User: The target is a TIGR02594 family protein from Pseudomonadota. Its site mixes small and greasy helical side chains with charged groups and exposed loop backbone. How can a 93-residue minibinder satisfy both kinds of surface?

Target: MRYLRFCVVIVEPRWLLVAEEELGIKEVEGQKKHNPRILAYHATTNLGATDDETAWCSGFVNWAMLAAGHEGTGRANARSWMDWGQGLSEPAHGCITVLWRVSRGDWRGHVGFLVGIEREQVYLLGGNQKNSVSIQPYPCKRVLGFRWPGEDNE

Starting binder: MSPEEVFEKMMEKLERQAKMFKKMVKKLKELGKEEGLPEVAEYEIEFLLGYFERFYERKERRLKRRGVSPKELEKFKKEFEEFMKELEEMAKQ

Predicted complex (target, then binder):
Amino acid sequence: MRYLRFCVVIVEPRWLLVAEEELGIKEVEGQKKHNPRILAYHATTNLGATDDETAWCSGFVNWAMLAAGHEGTGRANARSWMDWGQGLSEPAHGCITVLWRVSRGDWRGHVGFLVGIEREQVYLLGGNQKNSVSIQPYPCKRVLGFRWPGEDNE
Amino acid sequence: MSPEEVFEKMMEKLERQAKMFKKMVKKLKELGKEEGLPEVAEYEIEFLLGYFERFYERKERRLKRRGVSPKELEKFKKEFEEFMKELEEMAKQ
């Protein structure tokens, strides 16, 4: 076991700790108005998202960043995160991970926090994954980029 | 960057963040009304105010570490307090 693995575990970002507390928040048909957390996620964006299925994945990431004292994008569009913060050449635990949907050239996407990589899949802690805040795998080939807060957030 | 440049950038960030939180308060009130959950929205707005305060605390600590003068730190604090008052007033509307 290398020291680098322990150092990565030690460097747990605050926003990931905040996001982990939301695991299990779920939108239930007919009960949407009784889940205050999802209202809070929606409030962080313009809600004019161009993809209903990804409407609150960006809202969740925005919410977690704001709750941790950072800035977000304020946008419901998941690919808005590609212009946020700084890009990472290698993934880091808890980094914001942006995926394409349909194709790389399309506008649709998905976004969540990286919590693992295994067998060519990224594991993202994210909102609106199976209608919930959960951890789900996605093919690495769908990754558009990995983002981290800018230098002013350190 | 010099402490003065750090201070100026941080003042811009504070203003930008305050505008974002104002938009979130307005939107949360709208969503609460639309969903028939005004008391829930009010509860969530309380959390938003706390998040804005946490943002201020993080940035104030960074300003101190970067050697920003006491006069500039006081100005940063007063600006935050003014934005917070505005948010609190909006929350009550």

Reply: It starts with two helices against the site, using nonpolar side chains over the target's Leu39, Ala43 and Leu66, and salt bridges to its Arg37, Glu71 and Asp152. Every structure and binding effect here is a computed prediction, not a measurement.

User: Does changing the binder's Arg62 to Lys leave binding intact?

Reply: Yes, predicted binding is essentially untouched. Arginine forms a salt bridge with target Asp152, while lysine only grazes Glu151 and Glu154, so that bridge seems dispensable. The starting design remains the current lead.

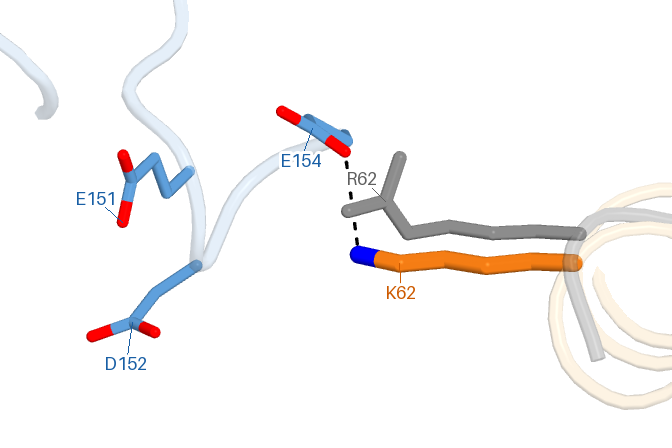
Arg62 to Lys near target Glu151, Asp152 and Glu154, with the old side chain gray, the new one orange and target residues blue. Only one of the repeated predictions is pictured each time, with dashes for its possible hydrogen bonds; only those that persist from model to model count as bonds in the text.

User: Is the Glu44 to Asp variant a poorer binder than the current lead?

Reply: Yes, it is predicted to be poorer, and is set aside. Glu44, on the binder's second helix, pairs with target Arg37 and rests against Ala40. The variant cannot be placed reliably. Aspartate keeps the charge but is one carbon shorter, so reach may matter.

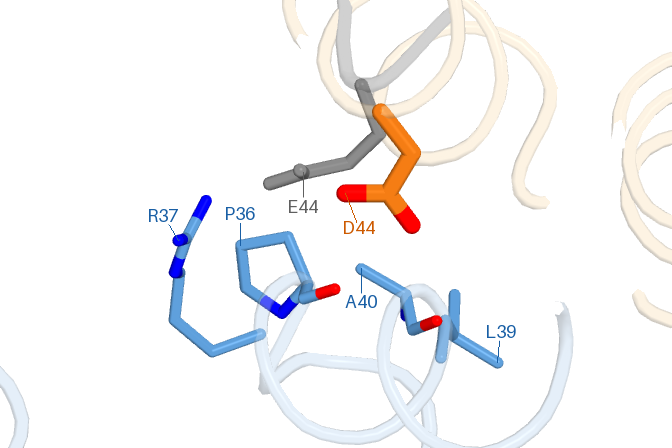
Glu44 to Asp, laid onto the earlier pose, beside target Arg37 and Ala40.

User: Does Phe47 to Tyr improve binding, or is it a liability?

Reply: It improves predicted binding and joins the current lead. Either ring only brushes target Arg37, while binder Glu35 moves from target Lys33 to His34. These contacts don't explain the gain.

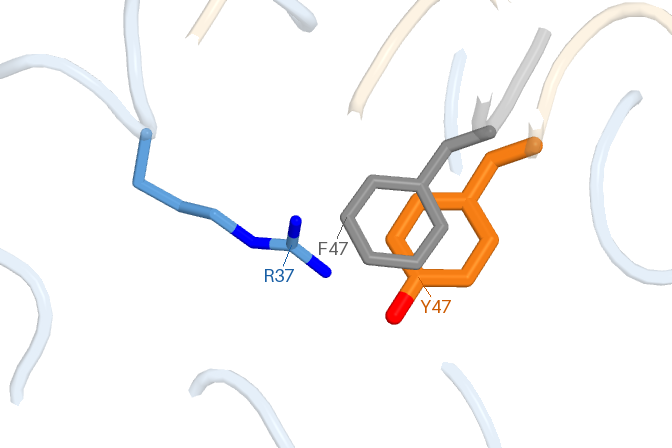
Phe47 to Tyr beside target Arg37.

User: With Met20 to Leu, Lys27 to Asn and Glu35 to Tyr, is the binder a weaker or stronger partner?

Reply: Weaker, the prediction suggests, so the set is dropped. On the first helix, Leu20 loses methionine's contact with target Leu47. Asn27 trades lysine's hydrogen bonds to the backbone of target His42 and Thr45 for one to Ala43. Tyr35 keeps target His34 and adds Leu39. No single mutation can be blamed.

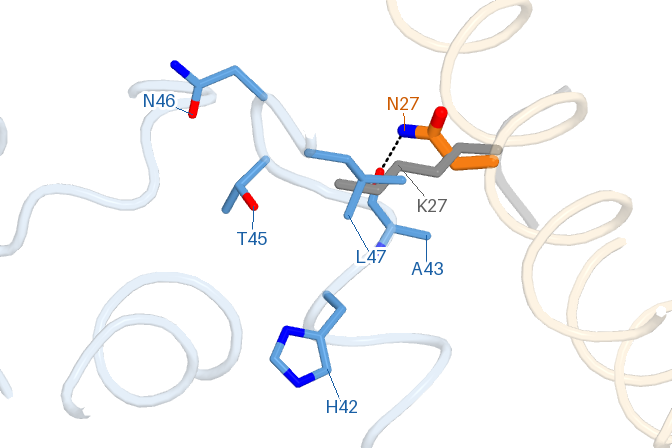
Lys27 to Asn among target His42, Ala43, Thr45 and Leu47.

User: Does Glu44 to Met make this a better binder?

Reply: No, a far worse one in the model, with no dependable placement, so Glu44 stays. Methionine has length but no charge to offer target Arg37. Together with the aspartate result, this suggests the position needs both.

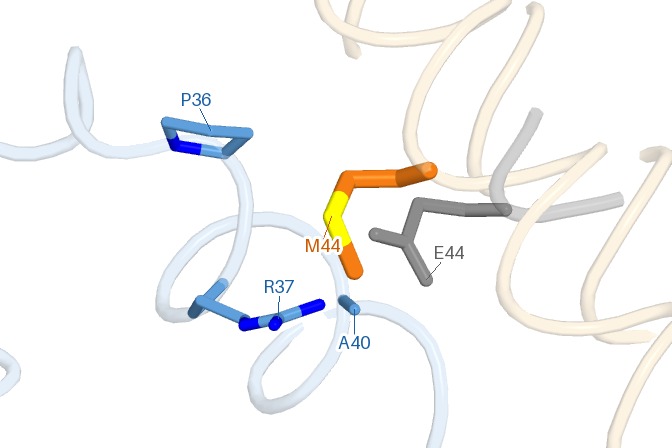
Glu44 to Met beside target Pro36, Arg37 and Ala40.

User: Is a variant with Met20 to Ala, Gly36 to Glu and Tyr51 to Trp expected to keep, gain or lose binding?

Reply: It is likely to lose a great deal, and is discarded. In the current lead, Met20 touches target Leu47, the loop residue Gly36 skims target Lys32, and Tyr51 lies against target Trp63, Leu66 and Ala67. The variant's position is uncertain. Lost packing, a stiffer loop or an oversized ring could each contribute.

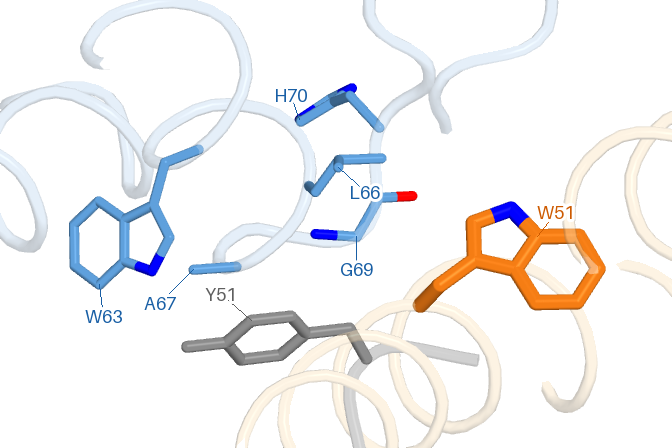
Tyr51 to Trp, laid onto the earlier pose, near target Trp63, Leu66 and Ala67.

User: Does Leu28 to Phe leave binding intact?

Reply: No, it severely impairs predicted binding, so leucine stays. From the first helix, Leu28 fits against target Leu39 and Ala43. With phenylalanine no trustworthy complex emerges, perhaps because a bulky, rigid ring cannot fit so close to the target helix.

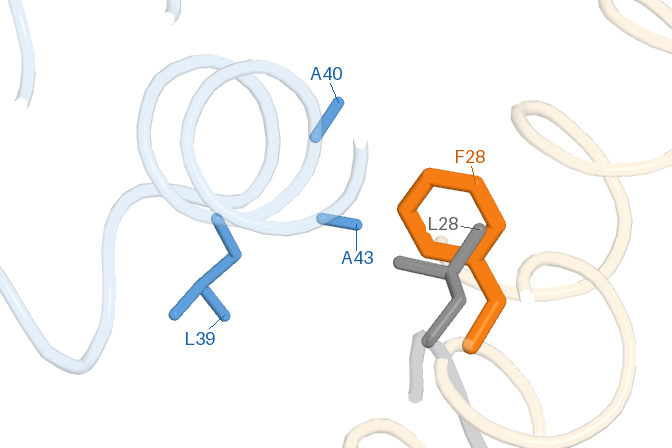
Leu28 to Phe beside target Leu39, Ala40 and Ala43.

User: Is the Arg58 to Gln variant a poorer binder than the current lead?

Reply: Yes, poorer by prediction, and arginine is retained. From the second helix, it hydrogen-bonds to the backbone of target Gly69 and lies along Gly69 and His70. The shorter, neutral glutamine hardly reaches that loop. Binder Arg16 gains a bridge to target Glu71, apparently too little to compensate.

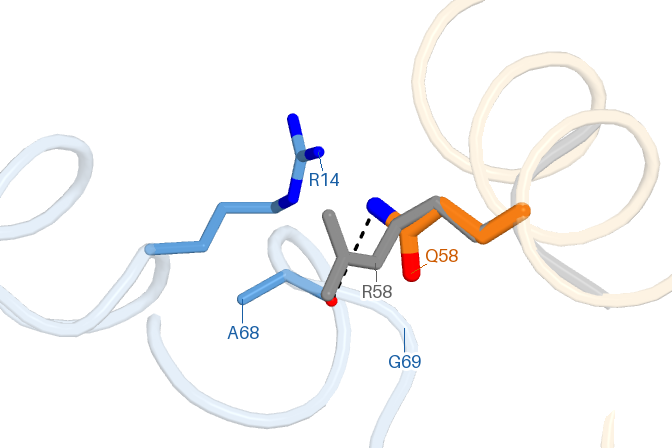
Arg58 to Gln, with the old binder laid onto the new pose, near target Arg14, Ala68 and Gly69.

User: Does Met24 to Thr improve binding, or is it a liability?

Reply: It greatly improves computed binding, and this variant becomes the current lead. On the first helix, methionine touches target Thr44, Leu47 and Leu66. Threonine keeps Thr44 and Leu66 but swaps Leu47 for Ala43. The whole binder shifts, with its Gln17 now hydrogen-bonding to the backbone of target Gly69, though some other contacts go. The compact side chain may let the helix seat better.

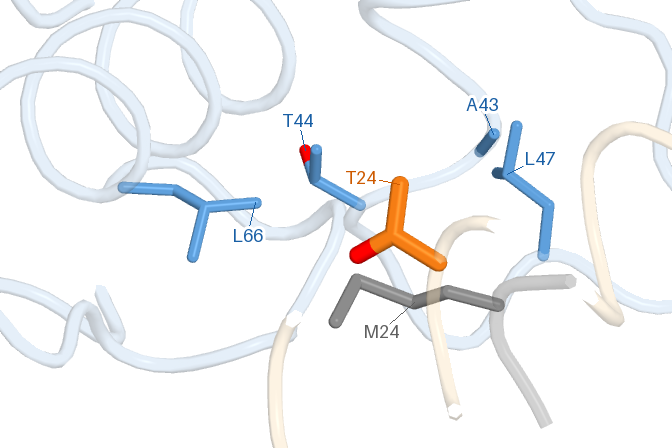
Met24 to Thr among target Ala43, Thr44, Leu47 and Leu66.

User: Do Lys13 to Arg, Gln17 to Leu and Lys27 to Asn make a weaker or stronger partner?

Reply: Stronger, it appears from the model, and all three are carried forward. Lys13 reached target Glu154, whereas Arg13 forms a salt bridge with Glu151 and hydrogen-bonds to the backbone of Gly69 and Asp152. Leu17 gives up glutamine's hydrogen bond but lays nonpolar surface over target Leu66, Gly69 and His70. Asn27 bonds to the backbone of target Ala43 and Thr45 instead of Leu47. The credit can't be divided, and Asn27 also appeared in a losing set.

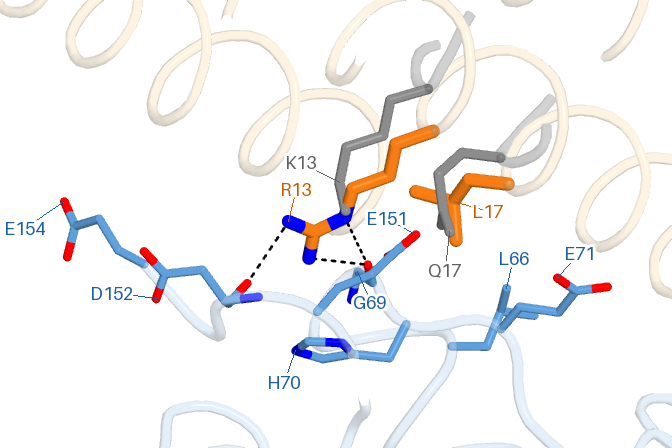
Lys13 to Arg and Gln17 to Leu near target Leu66, Gly69, His70, Glu151 and Asp152.

User: Does Arg62 to Pro make this a better binder?

Reply: No, it is predicted to be no different, and isn't adopted. The bridge to target Asp152 goes, leaving a faint touch on Glu154. Proline usually disturbs helices, so its tolerance suggests that this part of the second helix contributes little.

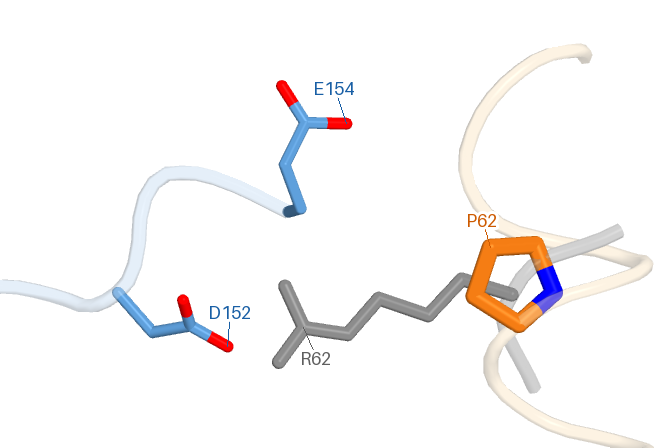
Arg62 to Pro near target Asp152 and Glu154.

User: Is Arg65 to Trp expected to keep, gain or lose binding?

Reply: It is likely to keep it, so the current lead stands. Arginine pairs with target Glu154, while tryptophan makes no lasting contact. Binder Arg13 also loses target Glu151. The target's acidic tail may be too exposed or mobile for these pairs to count for much.

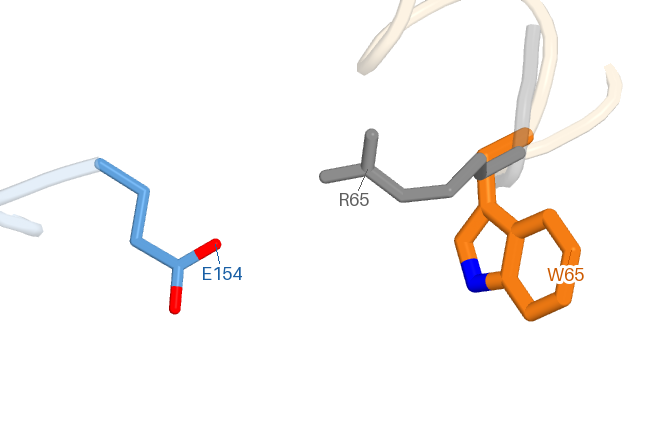
Arg65 to Trp near target Glu154.

User: Does Tyr43 to Ala leave binding intact?

Reply: Yes, essentially untouched in the prediction. Tyrosine only skirts target Arg37 and alanine makes no consistent contact, so there seems little to lose. With no gain, Tyr43 stays.

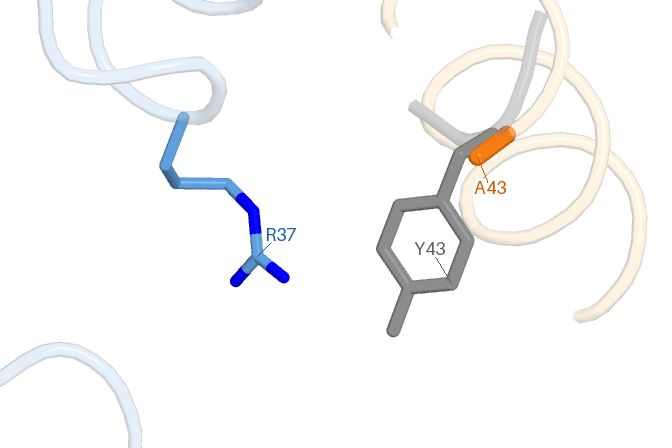
Tyr43 to Ala near target Arg37.

User: Is a variant with Asn27 to Met, Leu31 to Tyr and Glu44 to Val poorer than the current lead?

Reply: Yes, it is predicted to be far poorer, and is rejected. It has no convincing bound arrangement. Methionine cannot make Asn27's side-chain hydrogen bonds, tyrosine may crowd Leu31's place against target Leu39, His42, Ala43 and Leu47, and valine cannot form a salt bridge with target Arg37. Losing Glu44 might suffice, given the earlier variants, but the effects aren't separated.

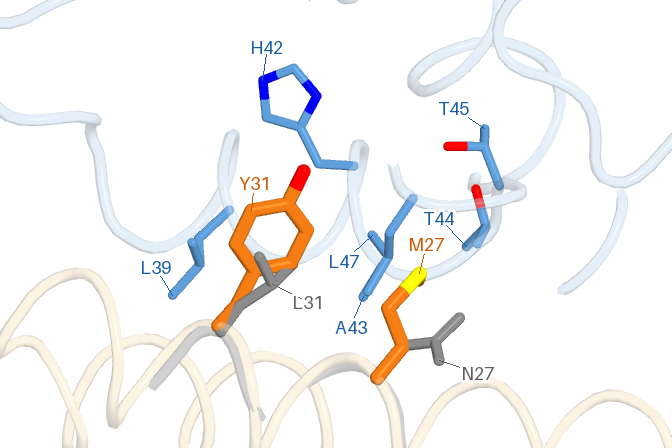
Leu31 to Tyr and Asn27 to Met, laid onto the earlier pose, near target Leu39, His42, Ala43, Thr45 and Leu47.

User: Does Glu30 to Met improve binding, or is it a liability?

Reply: Neither; it is computed to be neutral and isn't kept. Both side chains merely graze target Leu47, suggesting that this first-helix position lies at the rim.

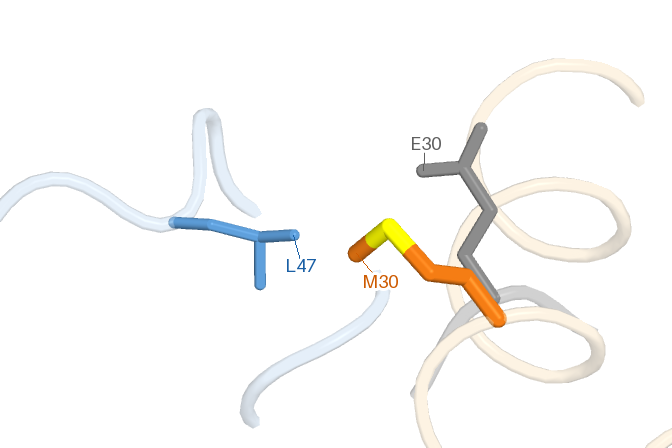
Glu30 to Met near target Leu47.

User: Which design comes out best?

Reply: The one combining Phe47 to Tyr, Met24 to Thr, Lys13 to Arg, Gln17 to Leu and Lys27 to Asn. It is predicted to bind far better than the start, with a confidently modelled interface.

Final binder: MSPEEVFEKMMERLERLAKMFKKTVKNLKELGKEEGLPEVAEYEIEYLLGYFERFYERKERRLKRRGVSPKELEKFKKEFEEFMKELEEMAKQ

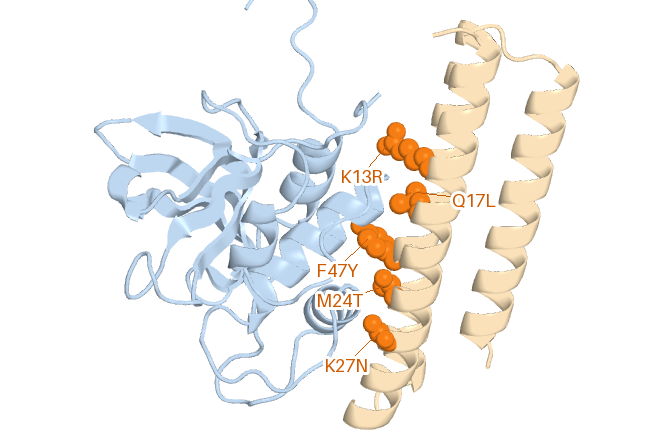
The whole final complex, with the target pale blue, the binder pale orange and side chains that differ from the start as orange spheres.

User: So what does this target want from a binder?

Reply: The predictions favor modestly sized side chains against its helices: binder Thr24 over target Ala43, Thr44 and Leu66, and binder Leu28 and Leu31 over target Leu39 and Ala43. They favor a long acidic residue at binder position 44, facing target Arg37, and arginine at 58, reaching the target backbone around Ala68 and Gly69.

Binder Arg13, Leu17 and Asn27 are supported as a group, offering charge, nonpolar cover and hydrogen bonds to target backbone. Tyrosine is favored at binder position 47, where it ends up against target Arg37 and Trp63, while binder Tyr51 covers target Val18 and Ala67 and hydrogen-bonds to Glu21.

Binder positions 30, 43, 62 and 65 tolerate the changes tried. The predictions argue against shortening or neutralizing Glu44, trading Arg58 for glutamine, or putting a bulky ring at 28.